The site on this bacterial cell wall-associated hydrolase offers a binder almost no charge to pair with. It consists of a short, leucine-rich helix and neighbouring loops, whose side chains are nonpolar apart from a serine. The chemical problem is to cover this surface with side chains of matching shape without burying unpaired polar groups. All structures and binding effects described here are computed, and none has been measured.

Target sequence: MAELDRRLTPARPDLAASSLKGVVDASRFVEGEVRRVFADVAPLRRAPRPDAMLDTEALYGETVTAFEDDMEGWSWVQLGRDGYVGYMPTIAIGPLGPAPTHRVSAPRTFLFPGLDIKLPPVATLVTGALLHVRDVRGKFAVTDRGAVPARHILPLDAAEPDFVTVAAGLLGTPYLWGGCSSLGIDCSGLVQTSLGIAGISAPRDSDMQEAALGASIDLSGPFRRGDLLFWPGHVGIVEDAVTLLHANAFHMAVAREPLGPALLRIAEAAGPLRTVRRLENGVG

Starting binder, a helical minibinder of 85 residues: MDEEEKWEELREYIIVLKVMIAELKNKRKKNGKSKDEYMDILIERAETLLELIEEAIDKGNTSNFDVYKFRFEKFVKEFLELEEE

In the starting model, the binder's first helix lies across target L219, S220, F223, V242 and the stretch from L259 to L264, while its third helix meets target P261 and L264. Below, residues numbered up to 85 belong to the binder, and higher numbers to the target. Each step applies substitutions to the parent, the best design so far, and is compared with it.

## Step 1

V19Y, N26T and F79Y are made together. V19 sits against target F223, L259, G260 and L263, N26 grazes V242, and F79 rests on P261. With these substitutions, predicted binding weakens, and the parent is kept. The variant has no reliable placement on the target. Tyrosine may be too large for the space around V19, but the three effects cannot be separated.

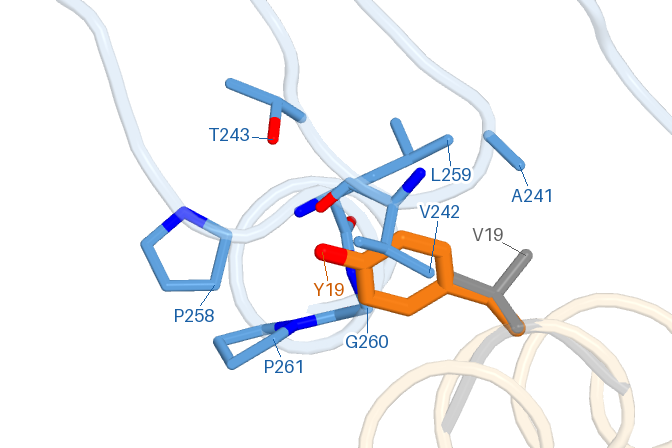
V19Y laid onto the parent's pose near target V242, L259 and G260, with the old side chain gray, the new one orange and target residues blue. These views use one predicted model apiece and draw its polar contacts as dashes; the text counts only contacts that most of the models share.

## Step 2

This step combines K18Y, N26D and L80F. K18 lies against target S220 and hydrogen-bonds to it, N26 skims V242, and L80 contacts P261. The predicted change in binding is a decrease, so none is retained. The modelled complex is too uncertain to show new contacts. Either added ring could crowd the interface, and aspartate would bring charge near a nonpolar valine.

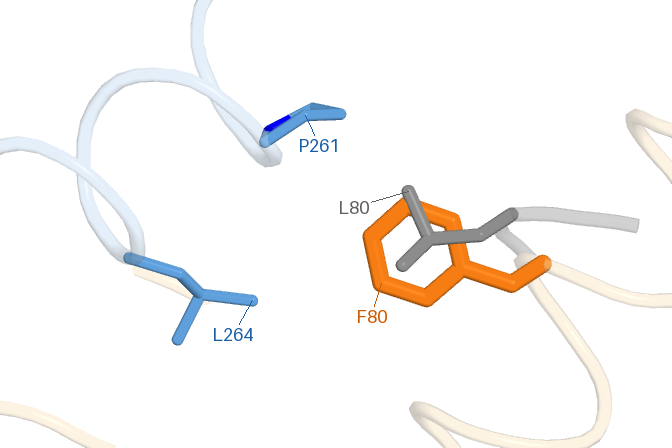
L80F beside target P261 and L264.

## Step 3

The substitutions are M20T, F79L and E83M. M20 covers target G260 and P261, F79 also meets P261, and E83 has no persistent partner. The variant is predicted to bind worse and is set aside. No dependable binding geometry emerges. Shrinking both M20 and F79 plausibly uncovers the proline, whose ring favors nonpolar neighbours.

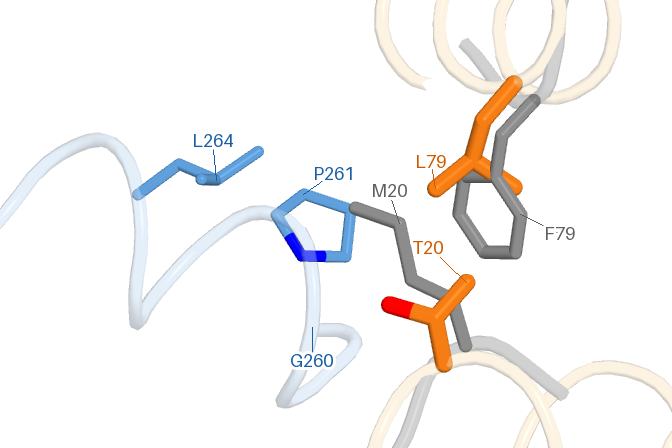
M20T and F79L near target G260, P261 and L264.

## Step 4

D2S, R11Q and E23H each replace a charged residue. Only E23, on the first helix, has a lasting target contact, with V242. The combination is strongly favorable for predicted binding and becomes the parent. H23 keeps V242 and also reaches P258, while S2 and Q11 remain out of contact. A largely neutral ring probably suits valine and proline better than a carboxylate does, although E23H is not tested alone.

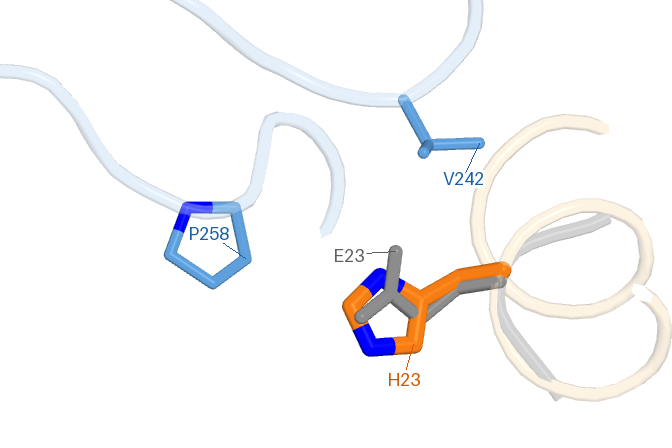
E23H with target V242 and P258.

## Step 5

F72I, V76A and E83D all shorten side chains on the third helix. F72 and V76 lean on target L264, and E83 now brushes P258. The predicted binding outlook is strongly negative, and the parent stands. I72 and A76 scarcely reach L264, and D83 stays marginal. Binder E12 and Y13 gain contacts with A267 and L264, respectively, but these apparently do not make up for the thinner cover from the third helix.

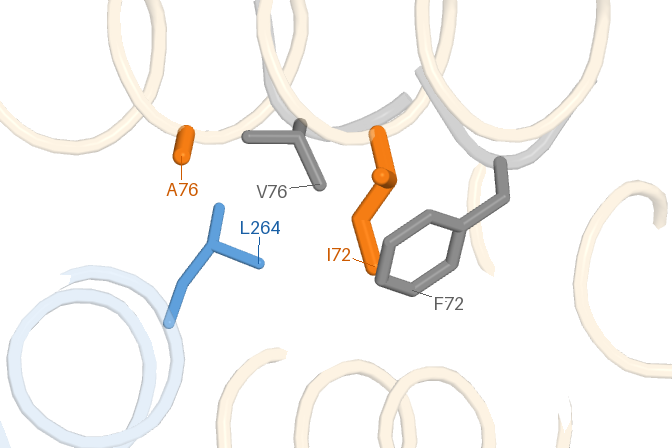
F72I and V76A around target L264.

## Step 6

Here M20L accompanies N26Q and V76I. M20 spans target G260 and P261, N26 lies at the edge of V242, and V76 contacts L264. With this set, modelled binding weakens sharply, and it is discarded. The variant cannot be placed with confidence. Branched leucine may fit over the glycine and proline less well than flexible methionine, though the other substitutions could contribute.

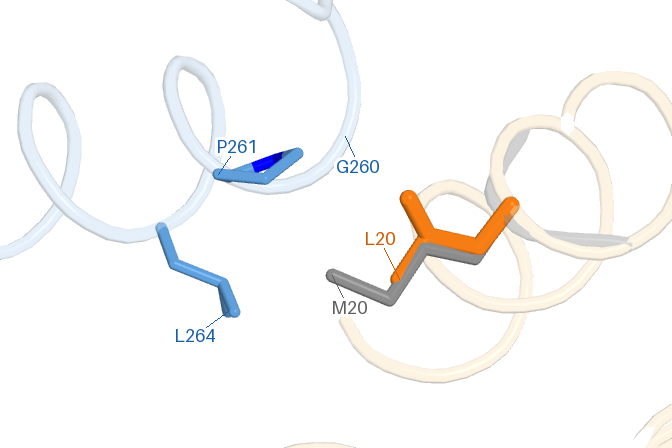
M20L laid onto the parent's pose near target G260, P261 and L264.

## Step 7

I14T, K18Y and A22L run along the first helix. I14 grazes target S220, K18 hydrogen-bonds to that serine, and A22 just reaches V242. The computed effect on binding is a large decrease, leaving the parent in place. The model yields no trustworthy arrangement. K18Y is shared with step 2, which suggests, without isolating it, that a rigid ring fits poorly beside S220.

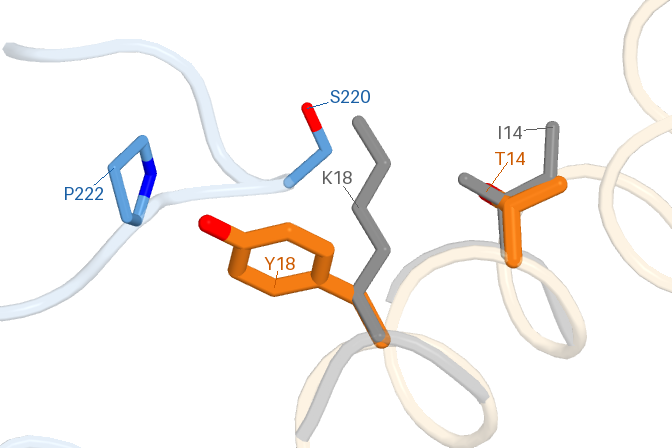
K18Y and I14T laid onto the parent's pose near target S220 and P222.

## Step 8

E12F is made alone, at a first-helix position where glutamate only brushes target A267. This variant is predicted to bind better and is carried forward. F12 lies against L263, L264 and A267. The gain belongs to this substitution, and the likely reason is that a broad nonpolar ring covers a face of the target helix that offers a carboxylate no partner.

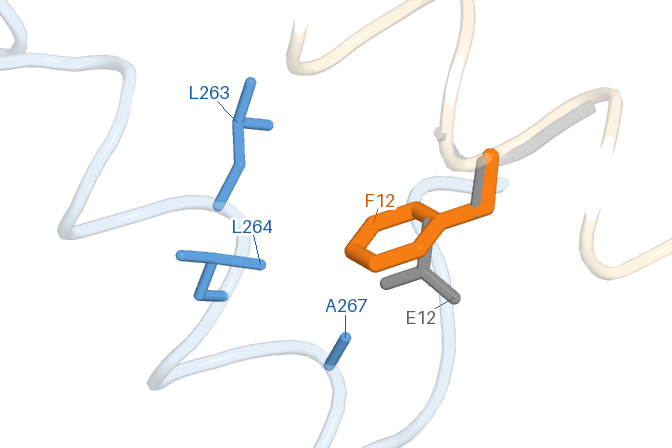
E12F against target L263, L264 and A267.

## Step 9

I53T alters the second helix, where I53 makes no sustained contact with the target. The substitution is neutral for predicted binding and is not adopted. T53 likewise stays clear of the interface, which probably explains the indifference.

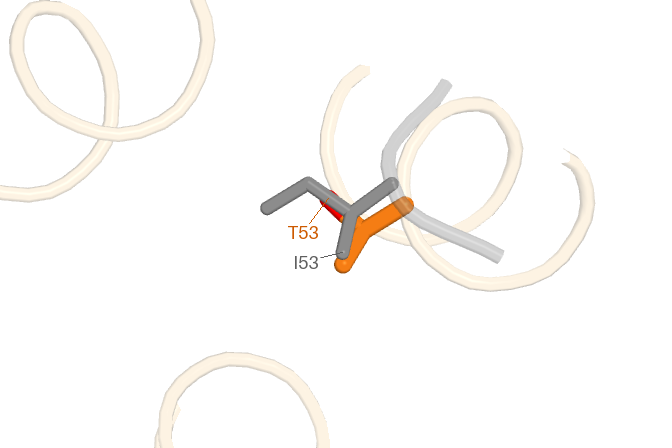
I53T, with no target residue close enough to be drawn.

## Step 10

A22L is combined with N64E and V76A. A22 marginally contacts target V242, N64 lies in a loop without a target partner, and V76 meets L264. The predicted outlook for binding is positive, and all three enter the parent. L22 settles against V242, E64 stays out of contact, A76 largely withdraws from L264, and K18 loses its hydrogen bond to S220.

Fuller cover of V242 is the most plausible source of the gain, though it is not isolated. Since A22L and V76A are tolerated here, the losses in steps 7 and 5 more likely involve their companions, such as K18Y and F72I.

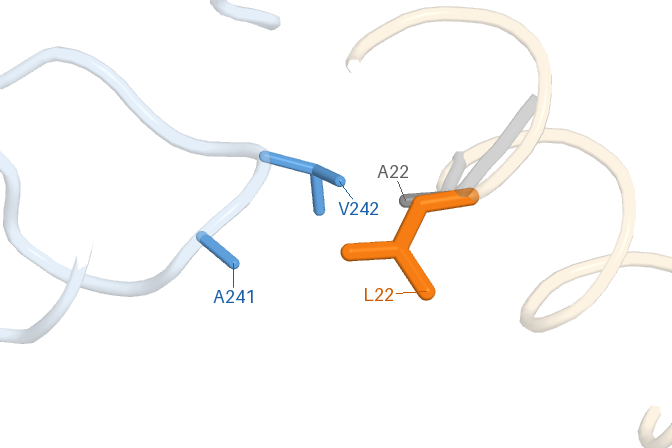
A22L beside target A241 and V242.

## Step 11

F79Y adds a hydroxyl to the third-helix ring that rests on target P261. With F79Y alone, predicted binding weakens, so phenylalanine stays. Y79 still meets P261, and the contacts do not explain the loss. One possibility is that the hydroxyl is partly shielded from water without finding a hydrogen-bond partner.

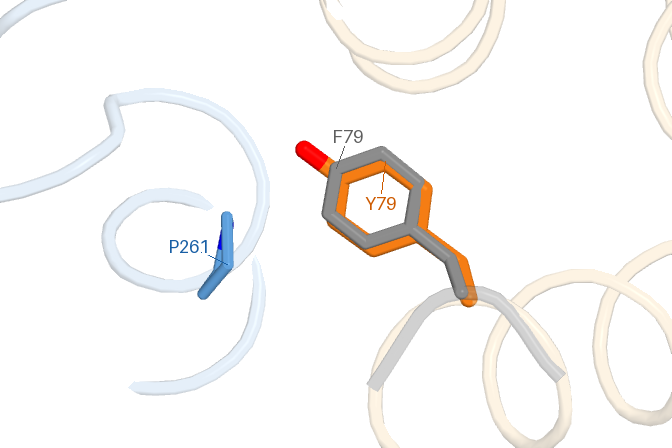
F79Y at target P261.

## Step 12

The substitutions are I14F, I15V and E83Y. I14 skims target S220, I15 nestles among L219, S220 and F223, and E83 grazes P258. The predicted change is a steep decrease in binding, and the set is dropped. Yet F14 now lies against S220, Y83 rests on P258, V15 keeps the same partners, and K18 hydrogen-bonds to the S220 backbone. These contacts do not account for the result, and they show that touching more of the target need not improve a design.

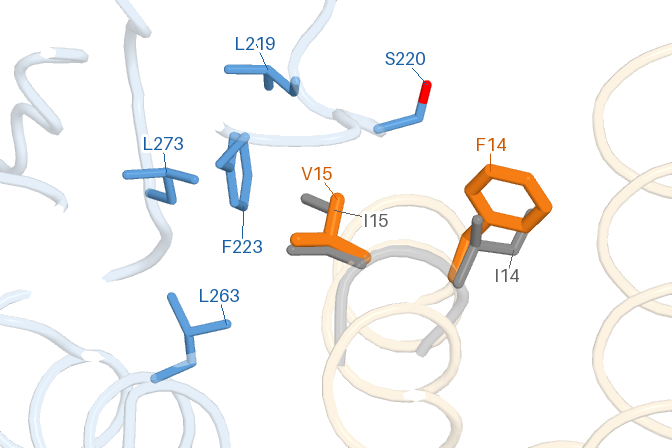
I15V and I14F near target L219, S220 and F223.

## Step 13

E5R reverses a charge early in the first helix, where E5 has no regular target partner. The variant is expected to bind about as well as the parent, which is retained. R5 also makes no lasting contact, so the sign of this charge appears to matter little.

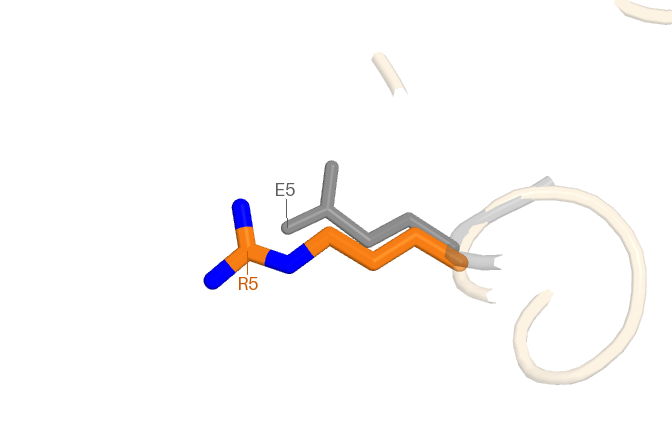
E5R, with no target residue near enough to appear.

## Step 14

E5R is joined by N61D and F79Y. E5 and the loop residue N61 lie off the interface, while F79 contacts target P261. The combination is unfavorable for predicted binding and is not kept. R5 and D61 engage nothing on the target, and Y79 remains on P261. Given the single substitutions in steps 11 and 13, F79Y is the likely cause.

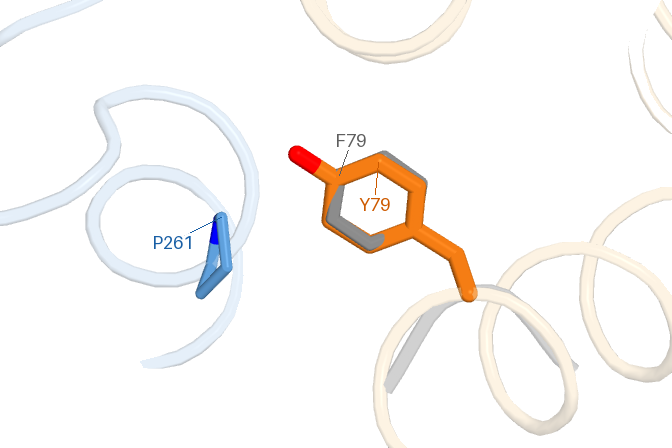
F79Y next to target P261.

## Step 15

E5R and F79Y are now paired with D40N, on the second helix. Of the original residues, only F79 touches the target, at P261. The computed binding outlook is negative, and the parent is unchanged. Y79 keeps the proline contact, with R5 and N40 out of reach. Changing these outlying charges apparently does not offset the cost of the tyrosine.

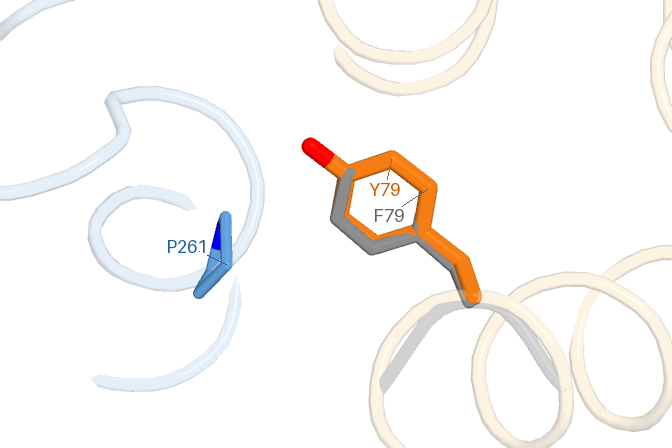
F79Y and target P261.

## Step 16

This step combines E5R, E9M and I15T. Neither glutamate is in steady contact with the target, whereas I15 meets L219, S220 and F223. With these substitutions, predicted binding holds steady, and the parent is kept. R5 and M9 remain unengaged. T15 retains S220 and F223 and hydrogen-bonds to the L219 backbone, which may repay the nonpolar contact it gives up.

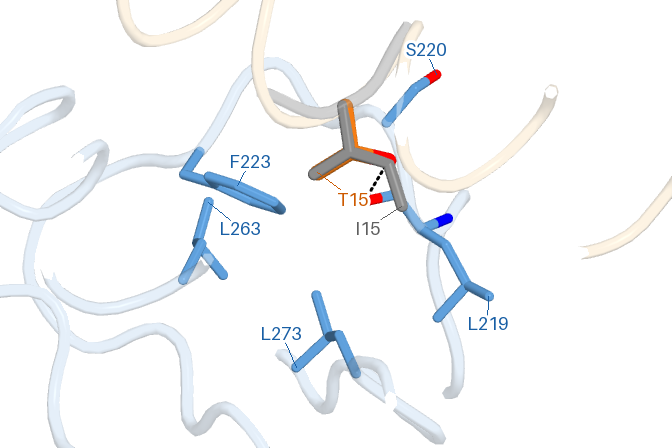
I15T among target L219, S220 and F223.

## Step 17

F12V, V19I and M20Y all affect the interface of the first helix. F12 covers target L263, L264 and A267, V19 meets F223, L259 and L263, and M20 lies over G260, P261 and L264. The predicted effect on binding is a large decrease, and the parent remains. No credible complex is obtained. Valine probably forfeits the cover gained in step 8, while the larger residues at 19 and 20 may crowd the target helix.

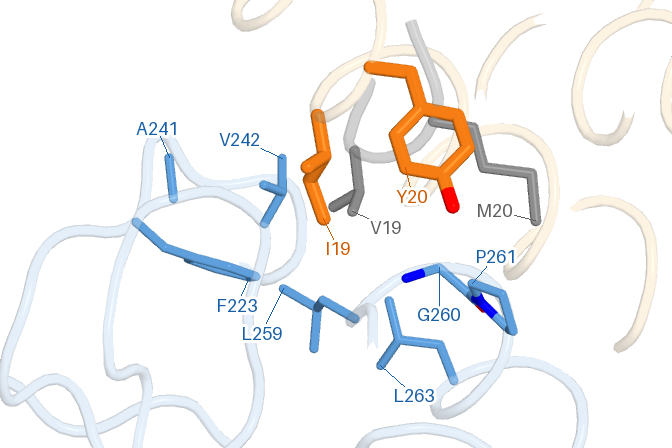
V19I and M20Y near target F223, L259, G260, P261 and L263.

## The resulting design

The best design overall comes from step 10 and carries D2S, R11Q, E12F, A22L, E23H, N64E and V76A. It is predicted to bind far better than the starting design, and its interface is modelled with confidence.

Final sequence: MSEEEKWEELQFYIIVLKVMILHLKNKRKKNGKSKDEYMDILIERAETLLELIEEAIDKGNTSEFDVYKFRFEKFAKEFLELEEE

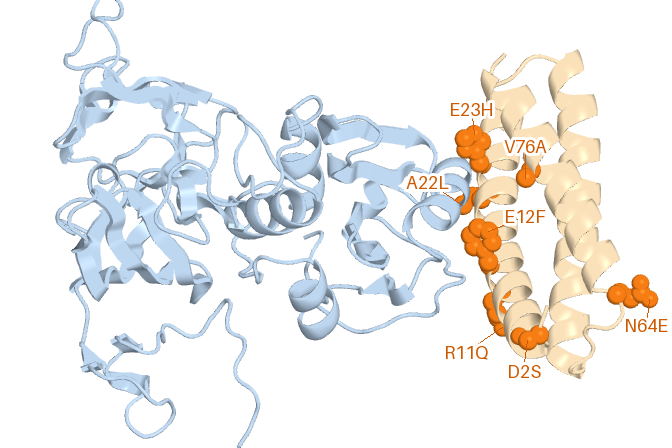
The final complex, with the target pale blue, the binder pale orange and side chains that differ from the start shown as orange spheres.

## What the target wants

The predictions favor a mostly nonpolar face on the binder's first helix. Position 12 benefits from a broad ring over target L263, L264 and A267, with V16 alongside on the leucines. Compact V19 and flexible M20 occupy the centre; every variant replacing either fares worse, though always with other substitutions present. Leucine at 22 and histidine at 23 are favored over V242, with the histidine extending to P258. Beside the S220 loop, position 15 accepts isoleucine or a hydrogen-bonding threonine, and K18 keeps contact even without its hydrogen bond.

On the third helix, the models favor F72 against L264, with F79 and L80 against P261, while position 76 can be as small as alanine. The clearest substitution to avoid is tyrosine at 79. Less certain warnings apply to tyrosine at 18, added bulk at 19, a smaller residue at 72, and rings at 14 and 83. Changes away from the interface, at positions 5 and 53, have little predicted effect.